Side-chain replacements in an antibody Fv against a Leptonema hexapeptide repeat protein

An arginine on one of the target's helices stood at the heart of the site, met in the starting model by several antibody side chains at once. The target was a transferase hexapeptide repeat containing protein from Leptonema, possibly a single domain of it, and the binder was an Fv with heavy and light chains. All structures and binding outcomes here are computational predictions, not experimental measurements.

Target sequence: MSKGFSLEDSPNHRCVNAQPDSVFLHPSSSVIGNVTLGEHCSIWPSTVLRADLGAIEIGRGVNIQDGSILHTDSGGRLTIGDYTLVGHKVMLHGCSIGRACLVGIGTIVLDGAQIGDGAMITAGCLIRGGMKIPPFALVVAKDGDVKVYENKARTLLTVMGSLEYIRLARRYEKGEFGPVSSEEHNASEVEARRILKEMFDRDFK

Starting design: VH: EVQLQQSGAELVKPGASVKLSCTSSGFTSTLTYQQWVKQRPEEGLEWIGRIFPFAGNLKYDPKFQGKATITVDTSSNTAYLQLNSLTSEDTALYYCTRGNSDLDGVPEYWGQGTLVTVSA VL: DIQMTQSPASLSASVGETVTITCRASGNVYKFLSWFQQKQGKSPQLLVYSASKLADGVPSRFSGSGSGTQYSLKINSLQPEDFGTYYCQHLLKKNHTFGGGTKLEIK

Structure prediction before any mutation:
Amino acid sequence: MSKGFSLEDSPNHRCVNAQPDSVFLHPSSSVIGNVTLGEHCSIWPSTVLRADLGAIEIGRGVNIQDGSILHTDSGGRLTIGDYTLVGHKVMLHGCSIGRACLVGIGTIVLDGAQIGDGAMITAGCLIRGGMKIPPFALVVAKDGDVKVYENKARTLLTVMGSLEYIRLARRYEKGEFGPVSSEEHNASEVEARRILKEMFDRDFK
Amino acid sequence: EVQLQQSGAELVKPGASVKLSCTSSGFTSTLTYQQWVKQRPEEGLEWIGRIFPFAGNLKYDPKFQGKATITVDTSSNTAYLQLNSLTSEDTALYYCTRGNSDLDGVPEYWGQGTLVTVSA
Amino acid sequence: DIQMTQSPASLSASVGETVTITCRASGNVYKFLSWFQQKQGKSPQLLVYSASKLADGVPSRFSGSGSGTQYSLKINSLQPEDFGTYYCQHLLKKNHTFGGGTKLEIK
């Protein structure tokens, strides 16, 4: 398993606007075309970001986990706000995802959908084209559709998860693997609270 | 407002070690690099190395490998530079820097510098 | 590692003149390049990052440009407070090498 690499080492990178030292691209990932990655982003095994017809713009501290696929149509844009966590095997096509969101394992988000800041989309959701999810909503899969619970997302946990992925990417650079210590967990919570206070000017539970 | 306050000047003998400190205020993020820069009298800036405080990752310029040790105490927002086996070539002004931007490694904020004088 | 060559090493100019300082990298730095000003007895201050973006509070008479291996800092209509030493630094790769500096002196 690779310990990490710079953006310059990938044969598929052609247009990435990021500080190479801060971005982690797993060797089995594919990043193609007009892709912008914020600082501390991480792209995990078998993940595809394909901006061959449009643009993909990823904020700071975002993780795109194993097996996820991001694409957009001709002239389109796919955007993801800072510190959003995109779970394993997620499909994002031509959508806009806010800051500090969780997109749960296996979720599909279609063209024109808009996910508000701090929302938490649980595993296996289908977010239909053009759907608008309120900020901080908890979204649950239900009978081929979704149920939206306003202001019920656990947004602090989302940002803590994204920070753990920043730590994990740095561990790959060092060849270090193992469980998160209580000290590391506490550090993630402290930083997550700082980020959320700066981002939304409020305290989170 | 962000400020970096460095420890006071040091007068040390060849062969000794010294540990410099840099405390940040108005800036609490651990997700930006903390860096150290050397400037010998009448000379330019030399990058020593950096630490990523959140995860502890370190990088040194090869010229400083073994000479310098960078550490951080995130609970006090204090970074340290230890210099070992001091020689006259280590007589210099030492700056700490931090960023507060989206760009990793940009030394946006600078401390006032700490003068280290190595004299027999 | 990528080496930075700054030119000229020193420059004399009068208030009101326009000057240009250059940095050449031994390899492509992809606009990950910053410019700093250091006045005598003071810490360096960030002027420009990402090759062309002005840091907060920097007067618009400063401008950065360039791509690939060639970068420039331009100072229009010099003011008395602009005299000092200027450094470039690349921010690509893990070594963040500075240029050798350009001392800008009043004529």
């Amino acid at each position: 398993m690779s310990k990490g690499f710079s953006l310059e080492d990938s044969p598929n990178h052609r247009c990435v606007n990021a500080q190479p030292d801060s971005v982690f691209l797993h060797p089995s990932s594919s990043v193609i075309g007009n892709v912008t990655l914020g600082e501390h982003c991480s792209i995990w095994p078998s993940t595809v970001l394909r901006a061959d017809l449009g643009a993909i713009e990823i904020g700071r501290g975002v993780n795109i986990q194993d097996g996820s696929i991001l694409h957009t149509d001709s002239g389109g844009r796919l955007t993801i706000g800072d510190y959003t966590l995109v779970g394993h095997k997620v499909m994002l096509h031509g959508c806009s995802i806010g800051r500090a969101c969780l997109v749960g394992i296996g979720t599909i988000v279609l063209d024109g959908a808009q996910i508000g800041d701090g929302a938490m989309i649980t595993a296996g959701c289908l977010i239909r084209g053009g759907m608008k999810i309120p900020p901080f909503a908890l979204v649950v899969a239900k009978d081929g559709d979704v149920k939206v619970y306003e202001n019920k997302a656990r947004t602090l946990l989302t940002v803590m998860g994204s920070l753990e992925y920043i730590r994990l990417a740095r561990r790959y650079e060092k060849g270090e693997f193992g469980p998160v210590s209580s000290e590391e967990h506490n550090a993630s919570e402290v930083e997550a609270r700082r980020i959320l206070k700066e981002m939304f000017d409020r305290d989170f539970k | 407002e962000v400020q970096l306050q460095q420890s006071g000047a040091e007068l040390v003998k060849p062969g000794a070690s010294v540990k410099l400190s840099c405390t940040s205020s108005g800036f609490t993020s651990t997700l930006t690099y903390q860096q150290w820069v050397k400037q010998r009298p009448e000379e330019g800036l030399e990058w020593i190395g950096r630490i990523f405080p959140f995860a502890g990752n370190l990088k040194y310029d090869p010229k400083f490998q073994g000479k310098a040790t960078i550490t951080v105490d995130t609970s006090s927002n204090t970074a340290y530079l230890q210099l070992n086996s001091l020689t006259s070539e280590d007589t210099a002004l030492y700056y700490c820097t931090r960023g507060n931007s989206d760009l990793d490694g940009v030394p946006e904020y600078w401390g006032q510098g700490t003068l280290v004088t190595v004299s027999a | 590692d990528i080496q930075m060559t700054q030119s000229p090493a020193s420059l004399s100019a009068s208030v009101g003149e326009t000057v240009t300082i250059t940095c050449r990298a031994s390899g492509n730095v992809y606009k990950f390049l910053s410019w700093f000003q250091q006045k005598q007895g003071k810490s360096p201050q960030l002027l420009v990052y990402s090759a062309s973006k002005l840091a907060d509070g920097v007067p618009s008479r400063f401008s950065g440009s360039g791509s690939g291996t060639q970068y420039s800092l331009k100072i229009n209509s010099l003011q008395p407070e602009d005299f000092g030493t200027y450094y470039c630094q690349h921010l690509l790769k893990k070594n963040h090498t500075f240029g050798g500096g350009t001392k800008l002196e009043i004529k």

Residues are numbered sequentially along each chain, not by an antibody convention. The arginine, target Arg170, belonged to a helical face that included Leu163, Ile166 and Glu191, bordered by loops carrying Asp21, Glu39, His40 and Arg60. Each trial was compared with the parent, the best design up to that point.

With heavy Phe52→Asn, the first trial was strongly disfavored by the calculation. The ring, in CDR-H2, had rested against target His40, Ile166 and Arg170. The variant could not be placed reliably, but a small amide presumably could not cover that partly nonpolar surface.

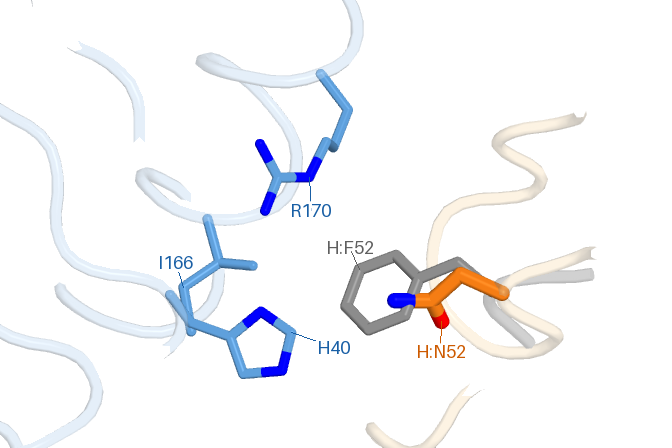
Heavy Phe52→Asn beside target His40, Ile166 and Arg170, with the old side chain gray, the new one orange and target residues blue. Only one of the repeated predictions is pictured each time, with dashes for its possible hydrogen bonds; some don't hold up in repeat predictions, and the text doesn't count them.

Heavy Phe52→Gly + light Phe32→Lys + light Leu91→Val was expected to be a much weaker binder. Besides the heavy-chain ring, it removed one that lay over target Ala18, Gln19 and Pro20, whereas light Leu91 had only grazed Gln19. No dependable pose emerged. Losing aromatic surface was a plausible cause, though the replacements could not be separated.

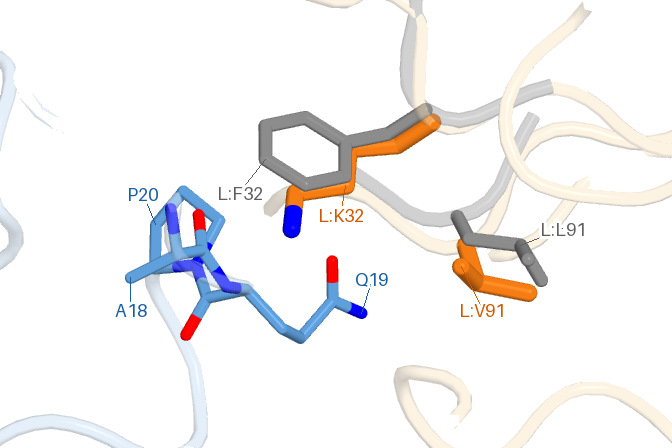
Light Phe32→Lys and Leu91→Val, laid onto the parent's pose, near target Ala18, Gln19 and Pro20.

The model judged heavy Asn57→Tyr less likely to bind. The asparagine had hydrogen-bonded to target Glu173 and the backbone of Arg170 while touching Lys174. Tyrosine kept the Glu173 bond but lost the backbone bond and the Lys174 contact, and heavy Phe52 no longer lay against Arg170. Despite gains elsewhere, the compact amide apparently fitted better.

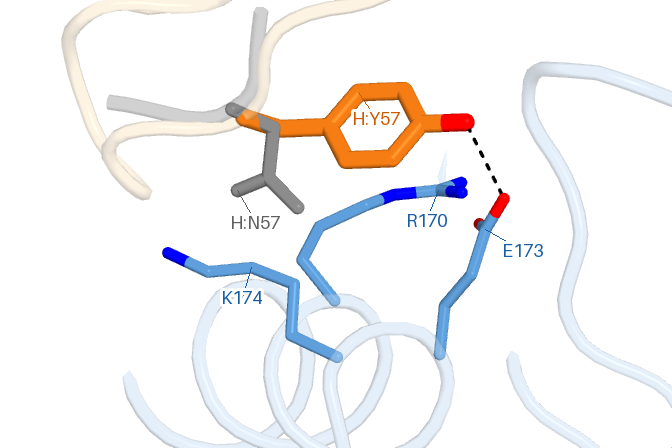
Heavy Asn57→Tyr with target Arg170, Glu173 and Lys174.

Heavy Leu31→Glu was heavily disfavored by the calculation. This CDR-H1 leucine had nestled among target Tyr83, Leu163 and Glu191, its backbone bonded to His40. The variant's position was uncertain, but a carboxylate there would probably be partly buried and repelled by Glu191.

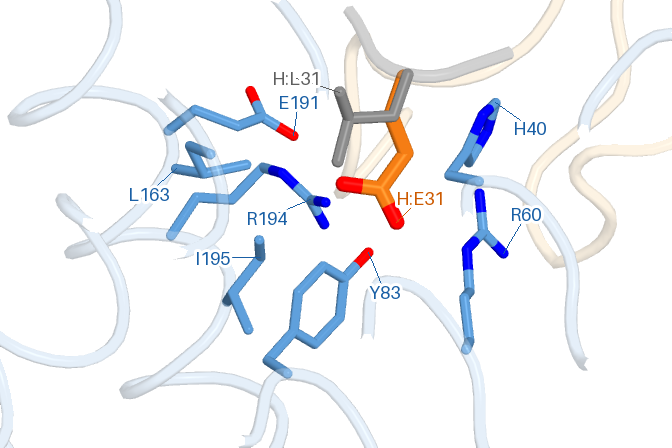
Heavy Leu31→Glu, laid onto the parent's pose, among target His40, Tyr83, Leu163 and Glu191.

The combination heavy Leu31→Val + heavy Arg50→Leu + light Leu92→Ile was far less likely to bind, by the model, and gave no trustworthy pose. It shortened the side chain facing target Leu163, removed the salt bridge from heavy Arg50 to target Asp21, and reshaped the light-chain residue against Pro20. Any of these might have mattered.

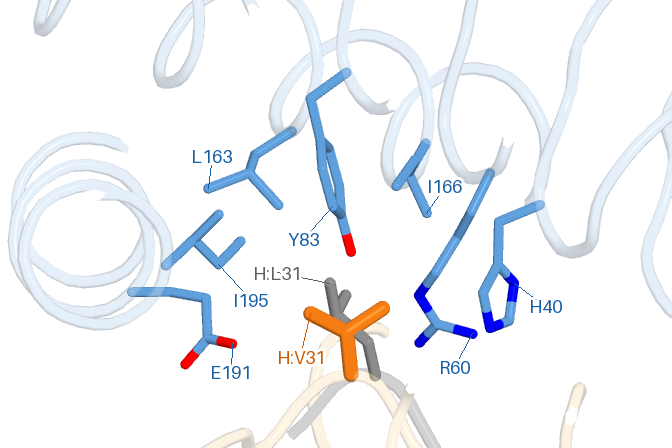
Heavy Leu31→Val near target His40, Tyr83, Leu163 and Glu191.

Light Lys93→His left the prediction essentially unchanged. The lysine, in CDR-L3, had only brushed target Ser6 and Asp21. Histidine settled against Asp21 and gained a backbone hydrogen bond to it, perhaps offset by the loss of one between heavy Asp104 and target Gln19. The parent was retained.

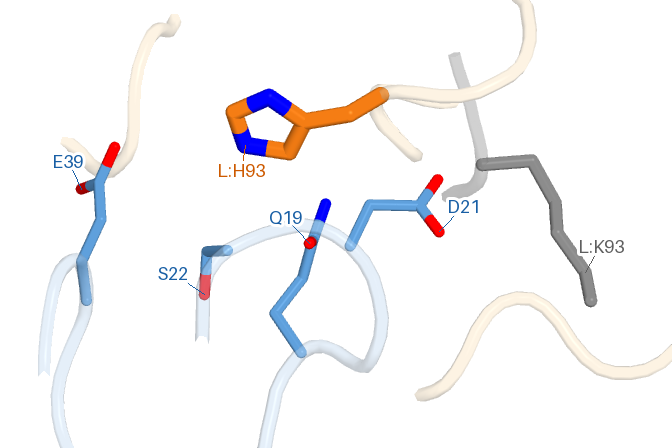
Light Lys93→His near target Gln19, Asp21 and Ser22, with the parent laid onto the new pose.

For heavy Thr28→Trp + heavy Thr30→Lys + heavy Asn57→Gln, the expectation was a far weaker binder. Heavy Thr28 had been peripheral, but Thr30 had bonded to target Glu191 through both backbone and side chain, and Asn57 had bonded to Arg170 and Glu173. Longer side chains may have spoiled these close fits, although without a reliable pose the cause stayed open.

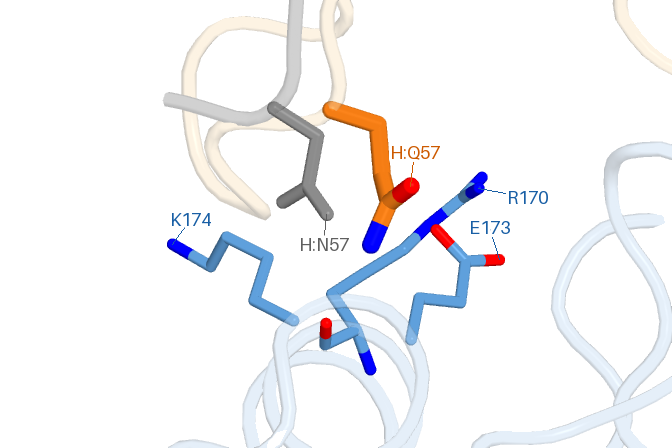
Heavy Asn57→Gln, laid onto the parent's pose, beside target Arg170, Glu173 and Lys174.

Light Lys94→Leu was neither favored nor disfavored. Both side chains made only glancing contact with target Asp21. A salt bridge appeared between heavy Lys59 and Asp21 while another vanished between heavy Asp102 and target Arg60, and the replacement was not kept.

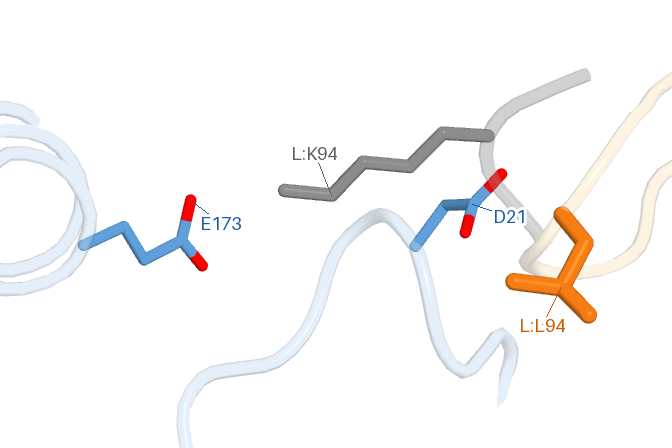
Light Lys94→Leu with target Asp21 and Glu173.

The calculation favored heavy Ser101→Glu, which became the parent. This CDR-H3 serine had offered a backbone hydrogen bond to target Arg60. Glutamate instead formed a salt bridge with Arg194, and heavy Phe54 gained contact with Glu191. The new ion pair seemingly outweighed the nearby like charge of target Glu198.

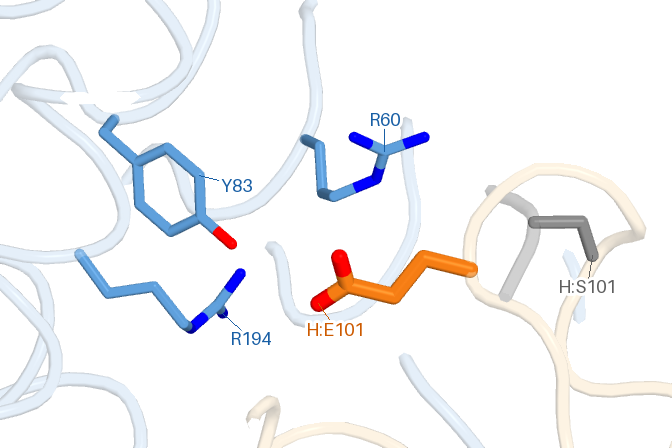
Heavy Ser101→Glu with target Arg60, Tyr83 and Arg194.

Heavy Asp102→Lys + light Tyr30→Asn + light His96→Tyr was expected to be a much stronger binder, and all three were carried forward. Light His96 had scarcely reached target Asp21, whereas tyrosine lay against it and hydrogen-bonded to it. Heavy Tyr33 also gained a bond to the Asp21 backbone. Heavy residue 102 traded a marginal contact with target Arg60 for one with Glu198, and light residue 30 lost its hold on Glu8. The added grip on Asp21 was an attractive explanation, but no variant isolated it.

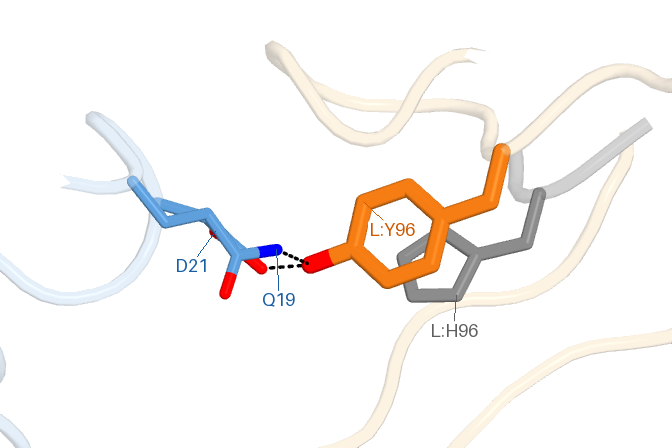
Light His96→Tyr beside target Gln19 and Asp21.

Heavy Asp104→Asn was about as likely to bind as the parent, by the model, and was set aside. The aspartate had begun with a salt bridge to target Arg170, but by now it merely skimmed Gln19, Glu39 and Arg60. Asparagine was similarly distant from Glu39 and His40, suggesting that the charge counted for little.

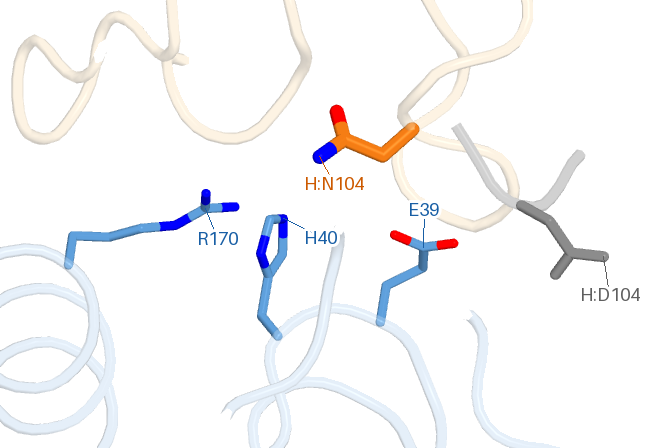
Heavy Asp104→Asn near target Glu39, His40 and Arg170, with the parent laid onto the new pose.

Heavy Asp104→Pro was more likely to bind, by the model, and was adopted. Proline pressed against target Glu39, which the aspartate had only skimmed. Heavy Glu101 added a salt bridge to Arg60, though it also neared Glu191, and light Leu92 gained a backbone bond to Gln19. Heavy Tyr33 lost its bonds to Asp21 and Arg170. Since asparagine had already removed the charge without benefit, the gain probably came from the ring's shape or its restraint of the loop.

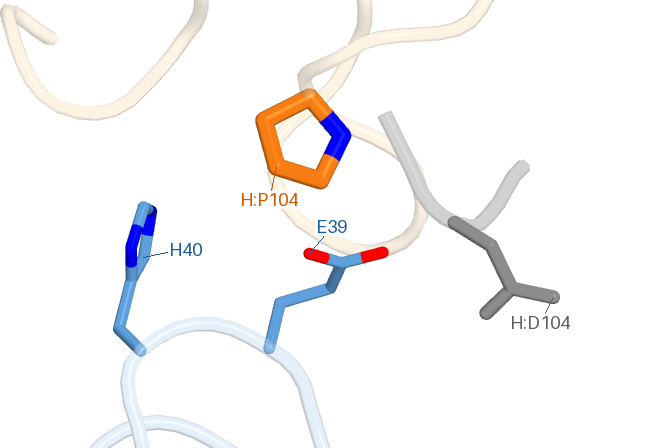
Heavy Asp104→Pro with target Glu39 and His40.

The calculation was indifferent to heavy Leu31→Met, so leucine stayed. Methionine preserved the backbone bond to target His40 and the contact with Leu163, and also reached Ile166 and Glu191, while heavy Phe54 lost Ile166. A second sizeable nonpolar side chain thus appeared to serve equally well.

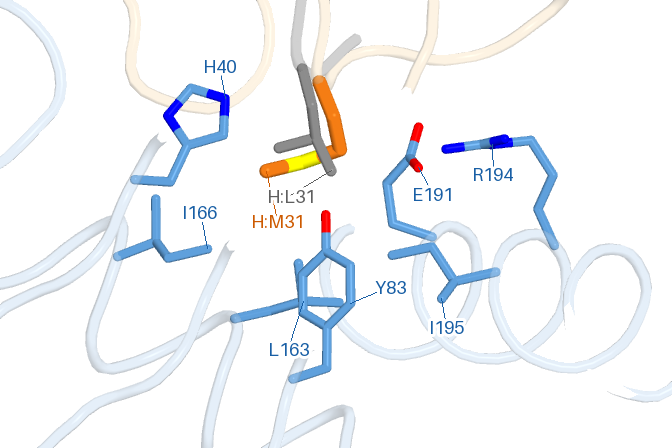
Heavy Leu31→Met among target His40, Tyr83, Leu163, Ile166 and Glu191.

Heavy Glu101→Ser + heavy Lys102→Ser + light Leu91→Asn was expected to be neither a stronger nor a weaker binder, and the parent stood. Heavy residue 101 gave up its salt bridges to target Arg60 and Arg194 but escaped the like charges of Glu191 and Glu198. Both serines hydrogen-bonded to Arg60, residue 101 through its backbone, and light residue 91 kept its backbone bond to Gln19. In this setting the glutamate was dispensable, perhaps because neutral contacts compensated.

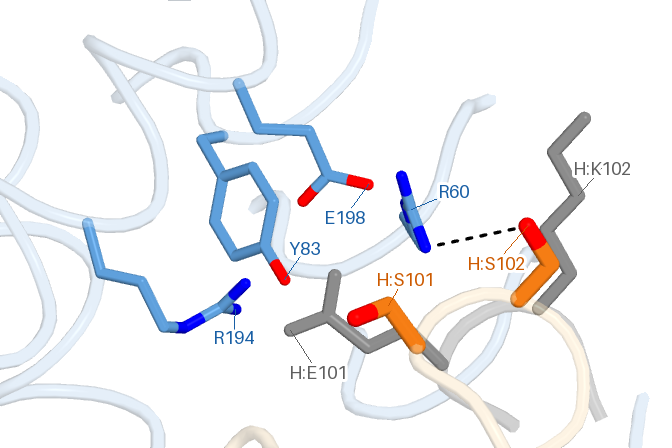
Heavy Glu101→Ser and Lys102→Ser with target Arg60, Tyr83, Arg194 and Glu198.

Heavy Leu103→Lys made no appreciable difference to the prediction and was not retained. Leucine had been only just within reach of target Glu39, and lysine made no lasting contact despite its complementary charge.

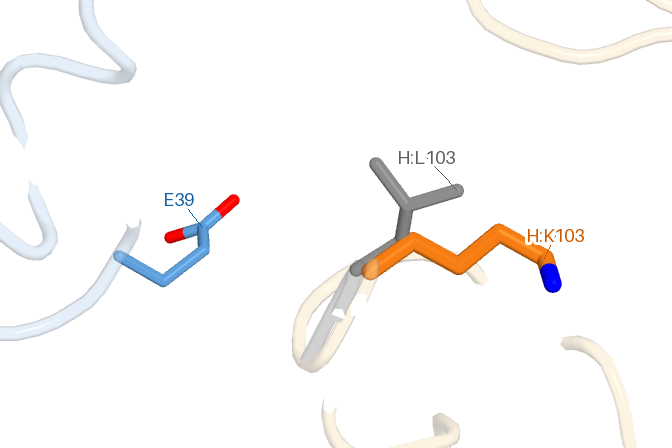
Heavy Leu103→Lys near target Glu39.

The best design overall came from the twelfth trial and carried heavy Ser101→Glu + heavy Asp102→Lys + heavy Asp104→Pro + light Tyr30→Asn + light His96→Tyr. It was expected to be a far stronger binder than the starting design, and its interface was modelled with confidence.

Final design: VH: EVQLQQSGAELVKPGASVKLSCTSSGFTSTLTYQQWVKQRPEEGLEWIGRIFPFAGNLKYDPKFQGKATITVDTSSNTAYLQLNSLTSEDTALYYCTRGNEKLPGVPEYWGQGTLVTVSA VL: DIQMTQSPASLSASVGETVTITCRASGNVNKFLSWFQQKQGKSPQLLVYSASKLADGVPSRFSGSGSGTQYSLKINSLQPEDFGTYYCQHLLKKNYTFGGGTKLEIK

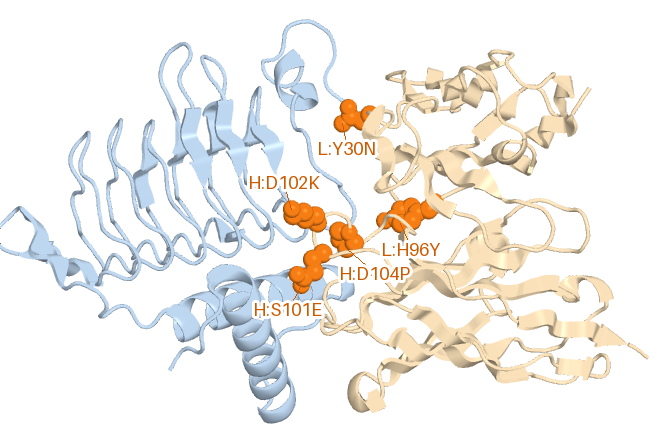
The whole final complex, with the target pale blue, the binder pale orange and side chains that differ from the start as orange spheres.

The predictions favored a binder that covered the target's helical face around Leu163, Ile166 and Arg170 with nonpolar side chains: phenylalanine at heavy 52 and leucine or methionine at heavy 31. Heavy Phe54 shared that surface but was never varied. Short polar residues held the edges, with heavy Asn57 bonded to target Arg170 and Glu173, and heavy Thr30 to Glu191. Along the target's loops, the favored design set heavy Pro104 against Glu39, light Phe32 over Ala18 and Gln19, and light Tyr96 at Asp21, although the tyrosine arrived only with other replacements. Glutamate at heavy 101 suited target Arg60 and Arg194 without being essential, and the replacements tried at light 93, light 94 and heavy 103 mattered little. The predictions argued against trading the heavy 52 ring for a small residue, placing an acid at heavy 31, or putting a bulky ring at heavy 57.